Mutating a minibinder against 2-phospho-L-lactate guanylyltransferase

The target is 2-phospho-L-lactate guanylyltransferase: MNTPGHGGTPAILVMAKAPRPGTVKTRLHPLLDPQRCAELQAELIRHTMQLTTSHTPRAYLAYAPADGEDTLGTAVPAGVRLLLQRGEDLGQRLAAAVTDAFTDGARPLLVIGTDAPTLTAGHLTAAFTTLEDNDVALGPALDGGYYLIGLRAPHTSLFDLAPDMWSTDRVLTATRALGEGLNTGLLPPLRDLDTPEDAAALLPDPALPPQIAALLQPVESP

The starting binder is: MKEFYEKFEAVFNEVAEKDPELDLDILEKKMKEALAEYGDYGEEAIDFMREELEELKALGEDFKEQAIKQFKNFMKAYRAILKAEEAAQ

Every structure and outcome here is a computed prediction, and none has been measured in a laboratory.

1. Is the A77Y variant predicted to outperform the starting binder, our first baseline? No, it underperforms by a wide margin. Binder Ala77, on helix 4, lightly brushes target Ala126, Thr130, Leu186 and Leu187. With tyrosine there, the binder has no reliable placement on the target. The likely reason is that a space suited to a methyl group cannot take an aromatic ring.

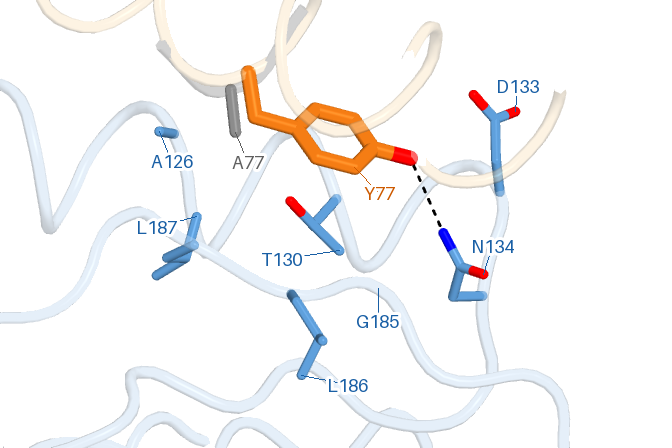
A77Y near target Ala126, Thr130, Leu186 and Leu187, with the old side chain gray, the new one orange and target residues blue. These views use one predicted model apiece and draw its polar contacts as dashes; the text goes by what most predictions agree on, which may be fewer bonds.

2. Could you tell me whether K76Q with A77H improves affinity for the target? No, predicted affinity drops. On the baseline's helix 4, Lys76 forms a salt bridge with target Asp133; the variant's bound arrangement is uncertain. Glutamine removes the charge and histidine probably crowds the alanine site, but the two effects cannot be separated.

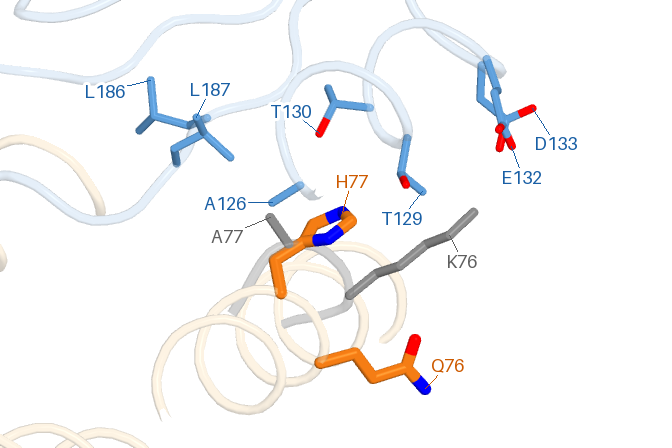
A77H and K76Q near target Ala126, Thr130, Asp133 and Leu186.

3. What happens to affinity when A77W is introduced into the binder? Predicted affinity falls steeply. Alanine's light contact with the target gives way to a complex that cannot be modelled with confidence. Tyrosine, histidine and tryptophan all point to the same inference: binder position 77 has little room for a ring.

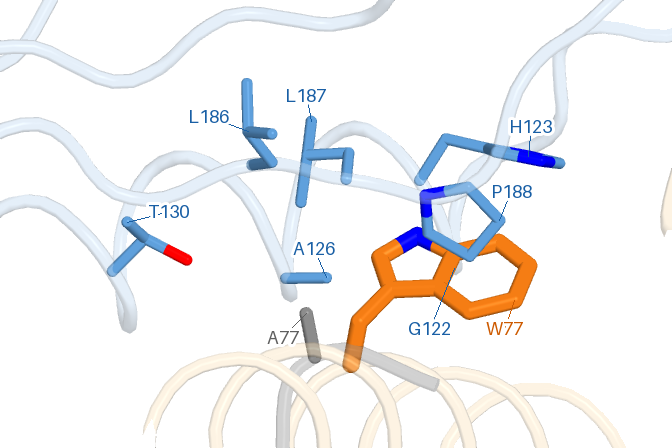
A77W near target His123, Ala126, Thr130 and Leu187.

4. Would you expect A80G with I81E to destabilise the complex? Yes, it is predicted to be much less stable. On binder helix 4, Ala80 rests against target Ala126, while Ile81 nestles among target Gly122, His123, Ala126 and Pro188. The variant has no dependable bound structure to inspect. Burying glutamate's charge would be costly and glycine tends to loosen helices, so either mutation could contribute.

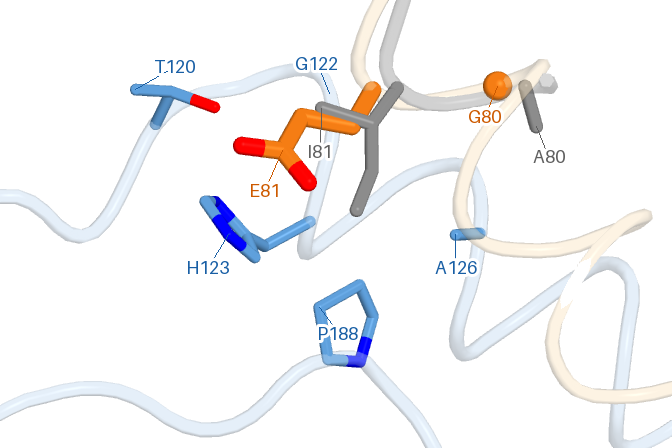
I81E and A80G near target Gly122, His123, Ala126 and Pro188.

5. Does the E85H variant outperform the baseline at binding? No, they are predicted to perform alike. Binder Glu85, on helix 4, only grazes target Thr120, and histidine makes no lasting contact, so there seems little to lose. The starting design remains the baseline.

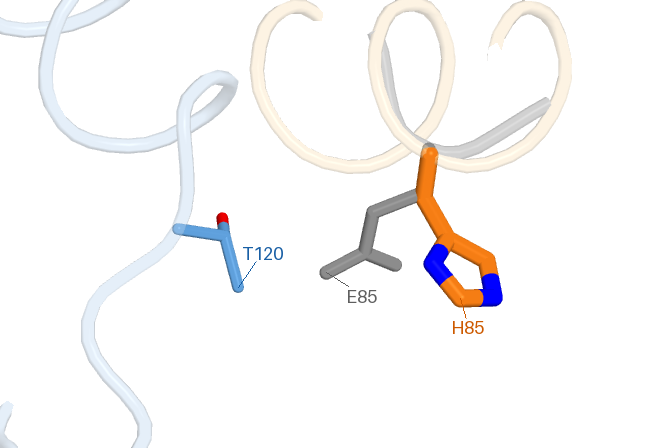
E85H beside target Thr120.

6. Can you say whether E55I improves the binder's affinity? Yes, predicted affinity improves greatly. Glu55, on binder helix 3, scarcely reaches target Thr173 and Arg176, whereas isoleucine lies against Arg176. Arginine has a hydrocarbon stem as well as a charged tip, and covering it may be worth more than a loose charge attraction. Elsewhere, binder Asp40 gains a salt bridge to target Arg191, and binder Tyr41 settles against target Pro189 and hydrogen-bonds to its backbone. E55I joins the baseline.

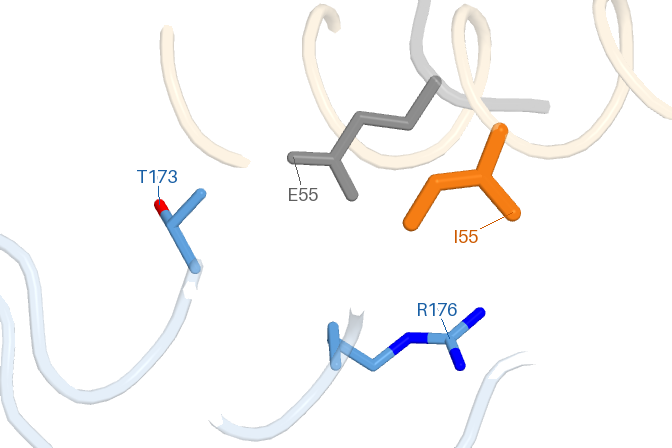
E55I beside target Thr173 and Arg176.

7. What happens to affinity when Y5L and E52D are introduced together? Predicted affinity falls sharply. Tyr5, on binder helix 1, touches target Pro188, a contact leucine does not maintain. On helix 3, binder Asp52 keeps the salt bridge to target Arg176 and the contact with Leu186, but no longer packs along the arginine. The Asp40 bridge and Tyr41 hydrogen bond from the binder also disappear, and new contacts elsewhere apparently fail to compensate. Neither mutation can be blamed alone.

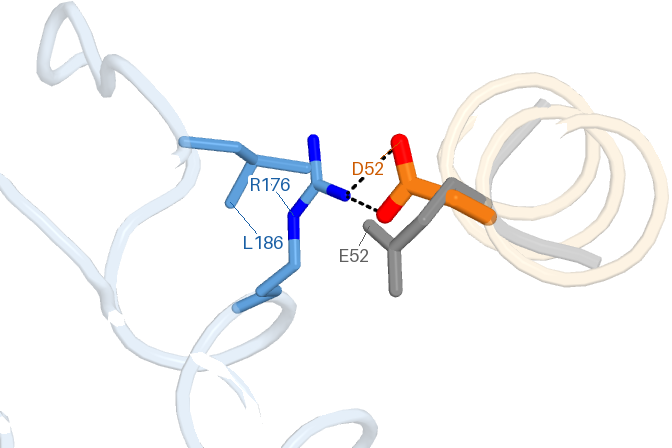
E52D beside target Arg176 and Leu186, with the old binder laid onto the new pose.

8. Would you expect F48W with E85S to destabilise the complex? Yes, the predicted loss of stability is large. Phe48, on binder helix 3, meets target Pro140, Ala141, Leu172 and Pro189; tryptophan trades Pro189 for Leu142. Serine at binder position 85 gives up the contact with target Thr120 present in this baseline, and the bridge to target Arg191 is lost. The larger ring may displace helix 3, though this round does not isolate it.

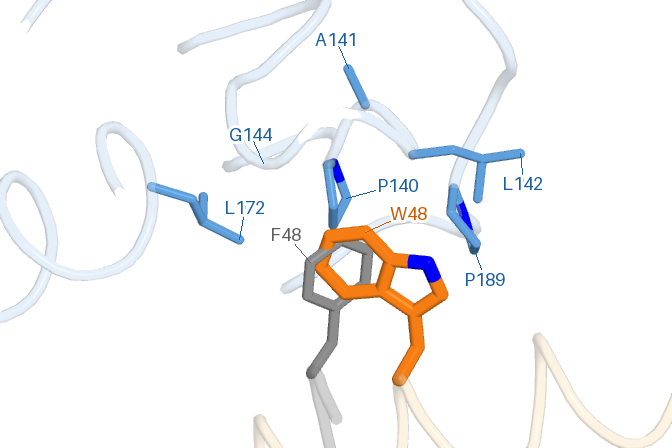
F48W among target Pro140, Ala141, Leu142, Leu172 and Pro189.

9. Does the variant with E44D and F74L outperform the baseline? No, it is predicted to bind far more weakly. Shortening Glu44 on binder helix 3 removes its contact with target Leu142. On helix 4, binder Phe74 spans target Leu186, Leu187 and Pro188, while leucine misses Leu186. The binder also loses its Asp40 bridge and Tyr41 hydrogen bond, suggesting that the pair disturbs more than its immediate surroundings.

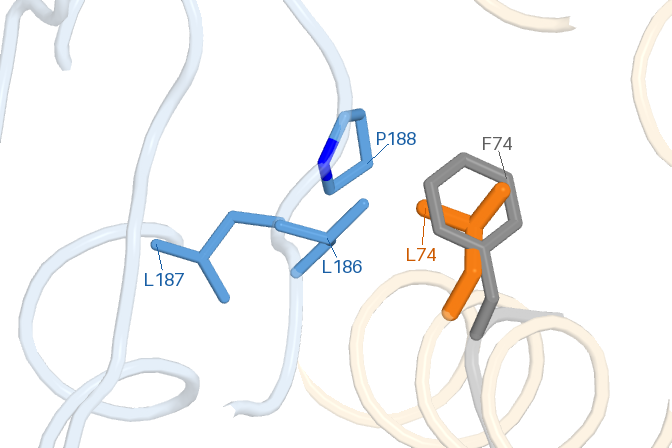
F74L beside target Leu186, Leu187 and Pro188.

10. Could you tell me whether F48T with L59R improves affinity? Yes, predicted affinity improves by a large step. Binder Thr48 covers less than phenylalanine did, keeping target Pro140 and picking up Leu186. Farther along helix 3, where Leu59 had no stable partner, binder Arg59 hydrogen-bonds to the backbone of target Glu180, despite lying near the positive charge of target Arg176. Less bulk at one site, longer polar reach at the other, or both may explain the gain. Both mutations enter the baseline.

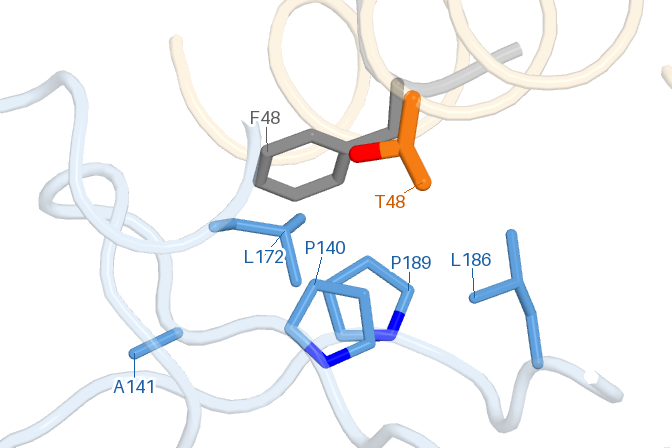
F48T among target Pro140, Ala141, Leu172, Leu186 and Pro189.

11. What happens to affinity when E44T and A80I are introduced? Predicted affinity rises. Binder Thr44 touches target Leu142 and Pro189, as glutamate does in the baseline. Binder Ala80 has no persistent contact by now, whereas isoleucine reaches Thr125, Ala126 and Thr129 on a target helix. Binder Ala45 also comes against target Pro189. Added nonpolar packing is a plausible cause, but the credit belongs to the pair, and both are carried forward.

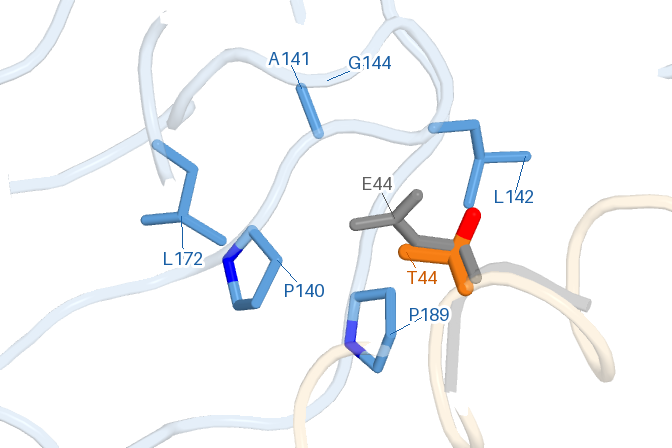
E44T near target Pro140, Leu142 and Pro189.

12. Would you expect E52D alone to destabilise the complex? No, predicted stability stays about the same. The binder's shorter acid still pairs with target Arg176 and touches Leu186. This hints that E52D was not solely responsible in round 7, although the baseline has changed since then. Glu52 stays in the binder.

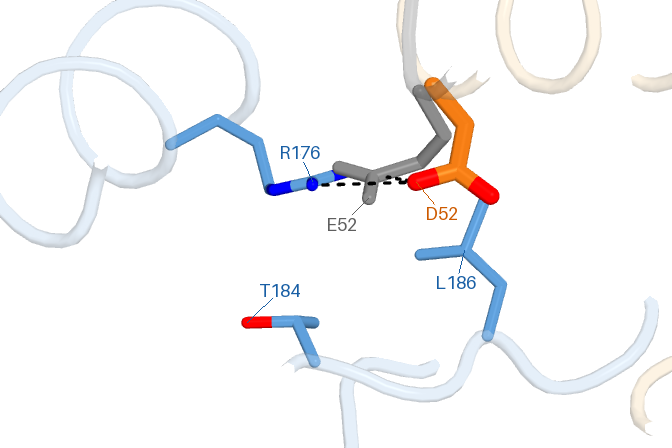
E52D beside target Arg176, Thr184 and Leu186.

13. Does the T48S variant outperform the baseline at binding? No, their predicted performance is alike. Without threonine's methyl group, binder Ser48 keeps target Pro140 but loses Leu172, while binder Arg59 gains a hydrogen bond to target Asn183. A small side chain appears sufficient here, and the baseline keeps threonine.

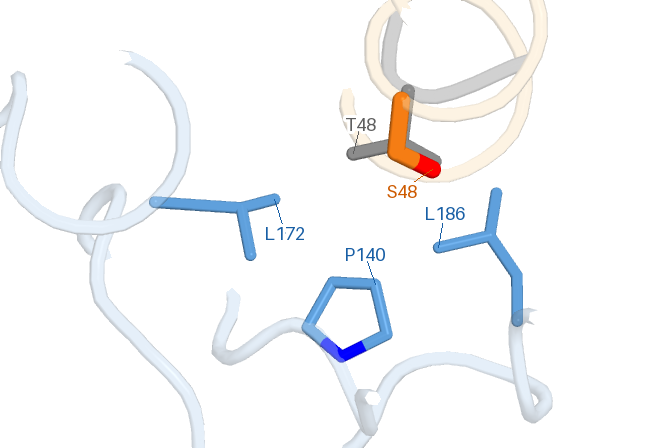
T48S beside target Pro140, Leu172 and Leu186.

14. Can you say whether I80R improves affinity? No, predicted affinity is steady. Binder Ile80 covers target Thr125, Ala126 and Thr129, while arginine retains only Thr129. The site probably lies at the rim, where a charged tip can reach water, and isoleucine's broader packing seems dispensable. The baseline is unchanged.

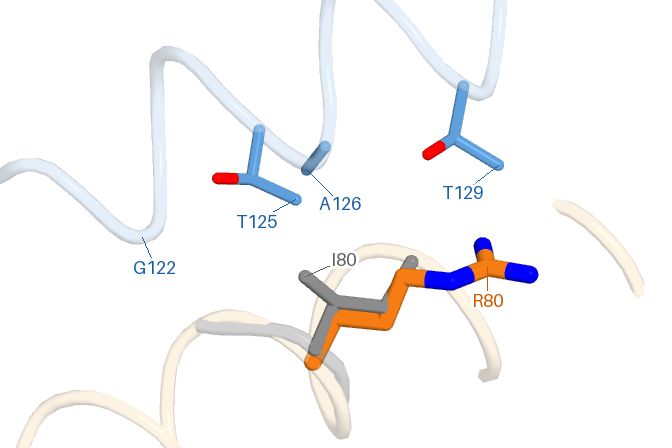
I80R beside target Thr125, Ala126 and Thr129.

15. What happens to affinity when F74V is introduced? Predicted affinity holds steady. Binder Val74 keeps target Leu186 but no longer reaches Leu187 or Pro188. New hydrogen bonds, from binder Asn73 to the backbone of target Leu186 and from binder Arg59 to target Asn183, may offset the loss. Removing the ring is therefore an incomplete explanation for round 9. The baseline retains Phe74.

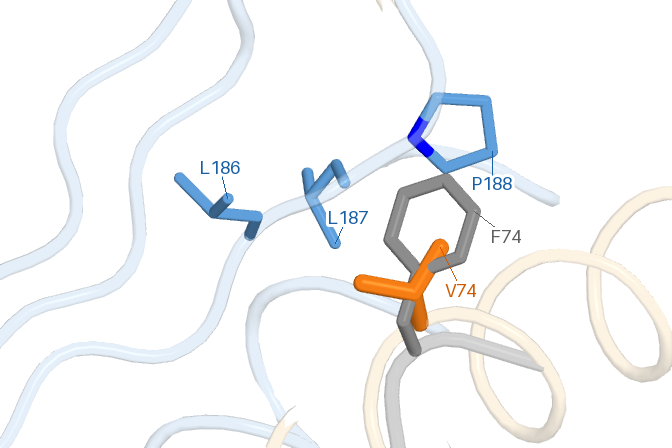
F74V beside target Leu186, Leu187 and Pro188.

16. Would you expect Y5A with F74Y to destabilise the complex? No, its modelled stability is much the same. Both binder positions lose touch with target Pro188, although Tyr74 still meets target Leu186 and Leu187. Binder Met1 moves against the proline, perhaps standing in for them. The bridge to target Arg191 disappears too, this time with no evident net cost. Neither mutation is kept.

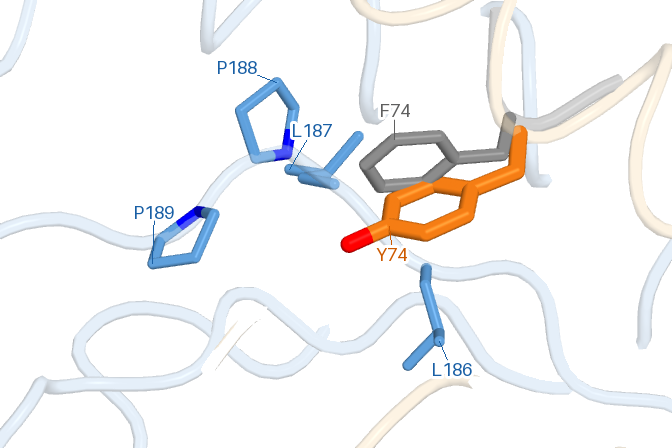
F74Y beside target Leu186, Leu187, Pro188 and Pro189.

17. Does the A45Y variant outperform the baseline? No, its predicted binding is far weaker. Tyrosine touches target Pro189 just as alanine does, but along the same binder helix, Asp40 parts from target Arg191 and Thr48 from target Pro140. The ring probably acts as a wedge, keeping its own contact while lifting its neighbours away.

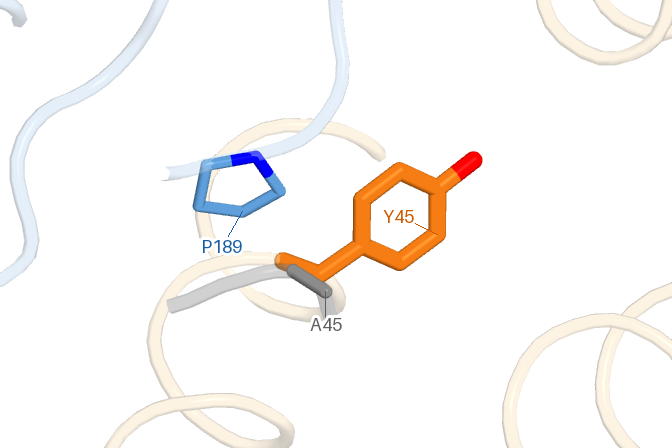
A45Y beside target Pro189.

18. Could you tell me whether E52G improves affinity? No, predicted affinity is about level. Glycine gives up the salt bridge to target Arg176 and the packing against Leu186. However, binder Glu51 now lies against that arginine and pairs with its charge, which may make up the difference. The mutation is not carried forward.

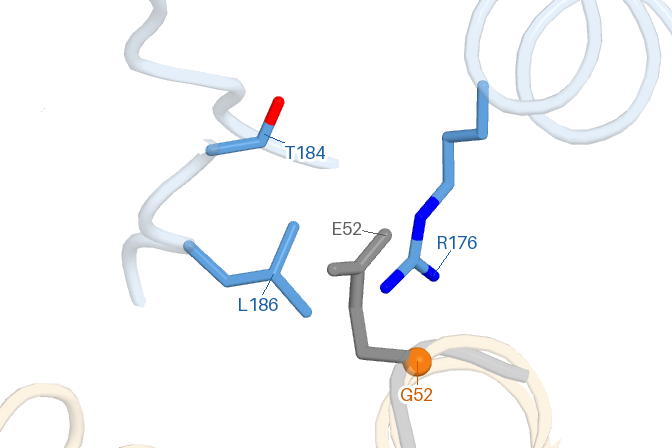
E52G beside target Arg176, Thr184 and Leu186.

The best design overall is the baseline set in round 11, carrying E44T, F48T, E55I, L59R and A80I. Its interface is modelled with confidence, and it is predicted to bind far better than the start.

Its sequence is: MKEFYEKFEAVFNEVAEKDPELDLDILEKKMKEALAEYGDYGETAIDTMREELEILKARGEDFKEQAIKQFKNFMKAYRIILKAEEAAQ

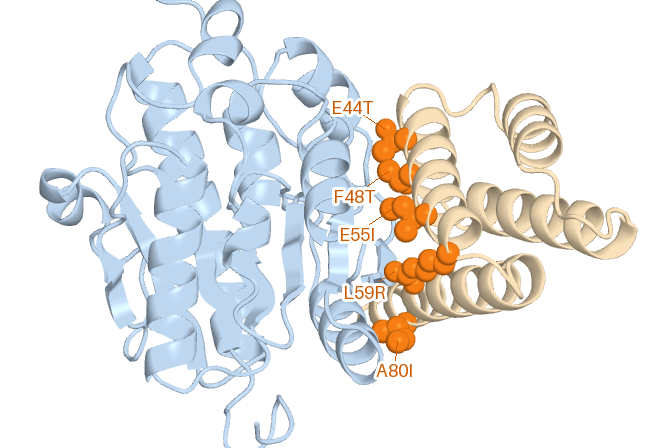
The whole final complex, with the target pale blue, the binder pale orange and side chains that differ from the start as orange spheres.

The predictions favor a binder that meets this target mainly through helices 3 and 4. On binder helix 3, they favor compact side chains at positions 44, 45 and 48, facing target Pro140, Leu142, Leu172 and Pro189. Hydrophobic binder Ile55 against target Arg176 is the one gain traced to a single mutation. The best design also offers that arginine an acid at position 52, and reaches the backbone of target Glu180 and Leu182 with binder Arg59, whose benefit is seen only alongside F48T.

On binder helix 4, the favored arrangement has a small Ala77, hydrophobic Ile81 against target His123, Ala126 and Pro188, and Tyr78 against that same proline. Binder position 74 supplies nonpolar surface to target Leu186, with valine serving about as well as phenylalanine. Positions 52 and 80 of the binder also tolerate quite different side chains.

The predictions argue against rings at binder positions 45 and 77. With less certainty, because the mutations come in pairs, they also disfavor tryptophan at 48 and an acid at 81. Loss of the bridge from binder Asp40 to target Arg191 accompanies several large drops but also a neutral result, so it is a warning sign at most. Overall, they favor small side chains where the helices lie close to the target, and longer ones where there is a gap to cross.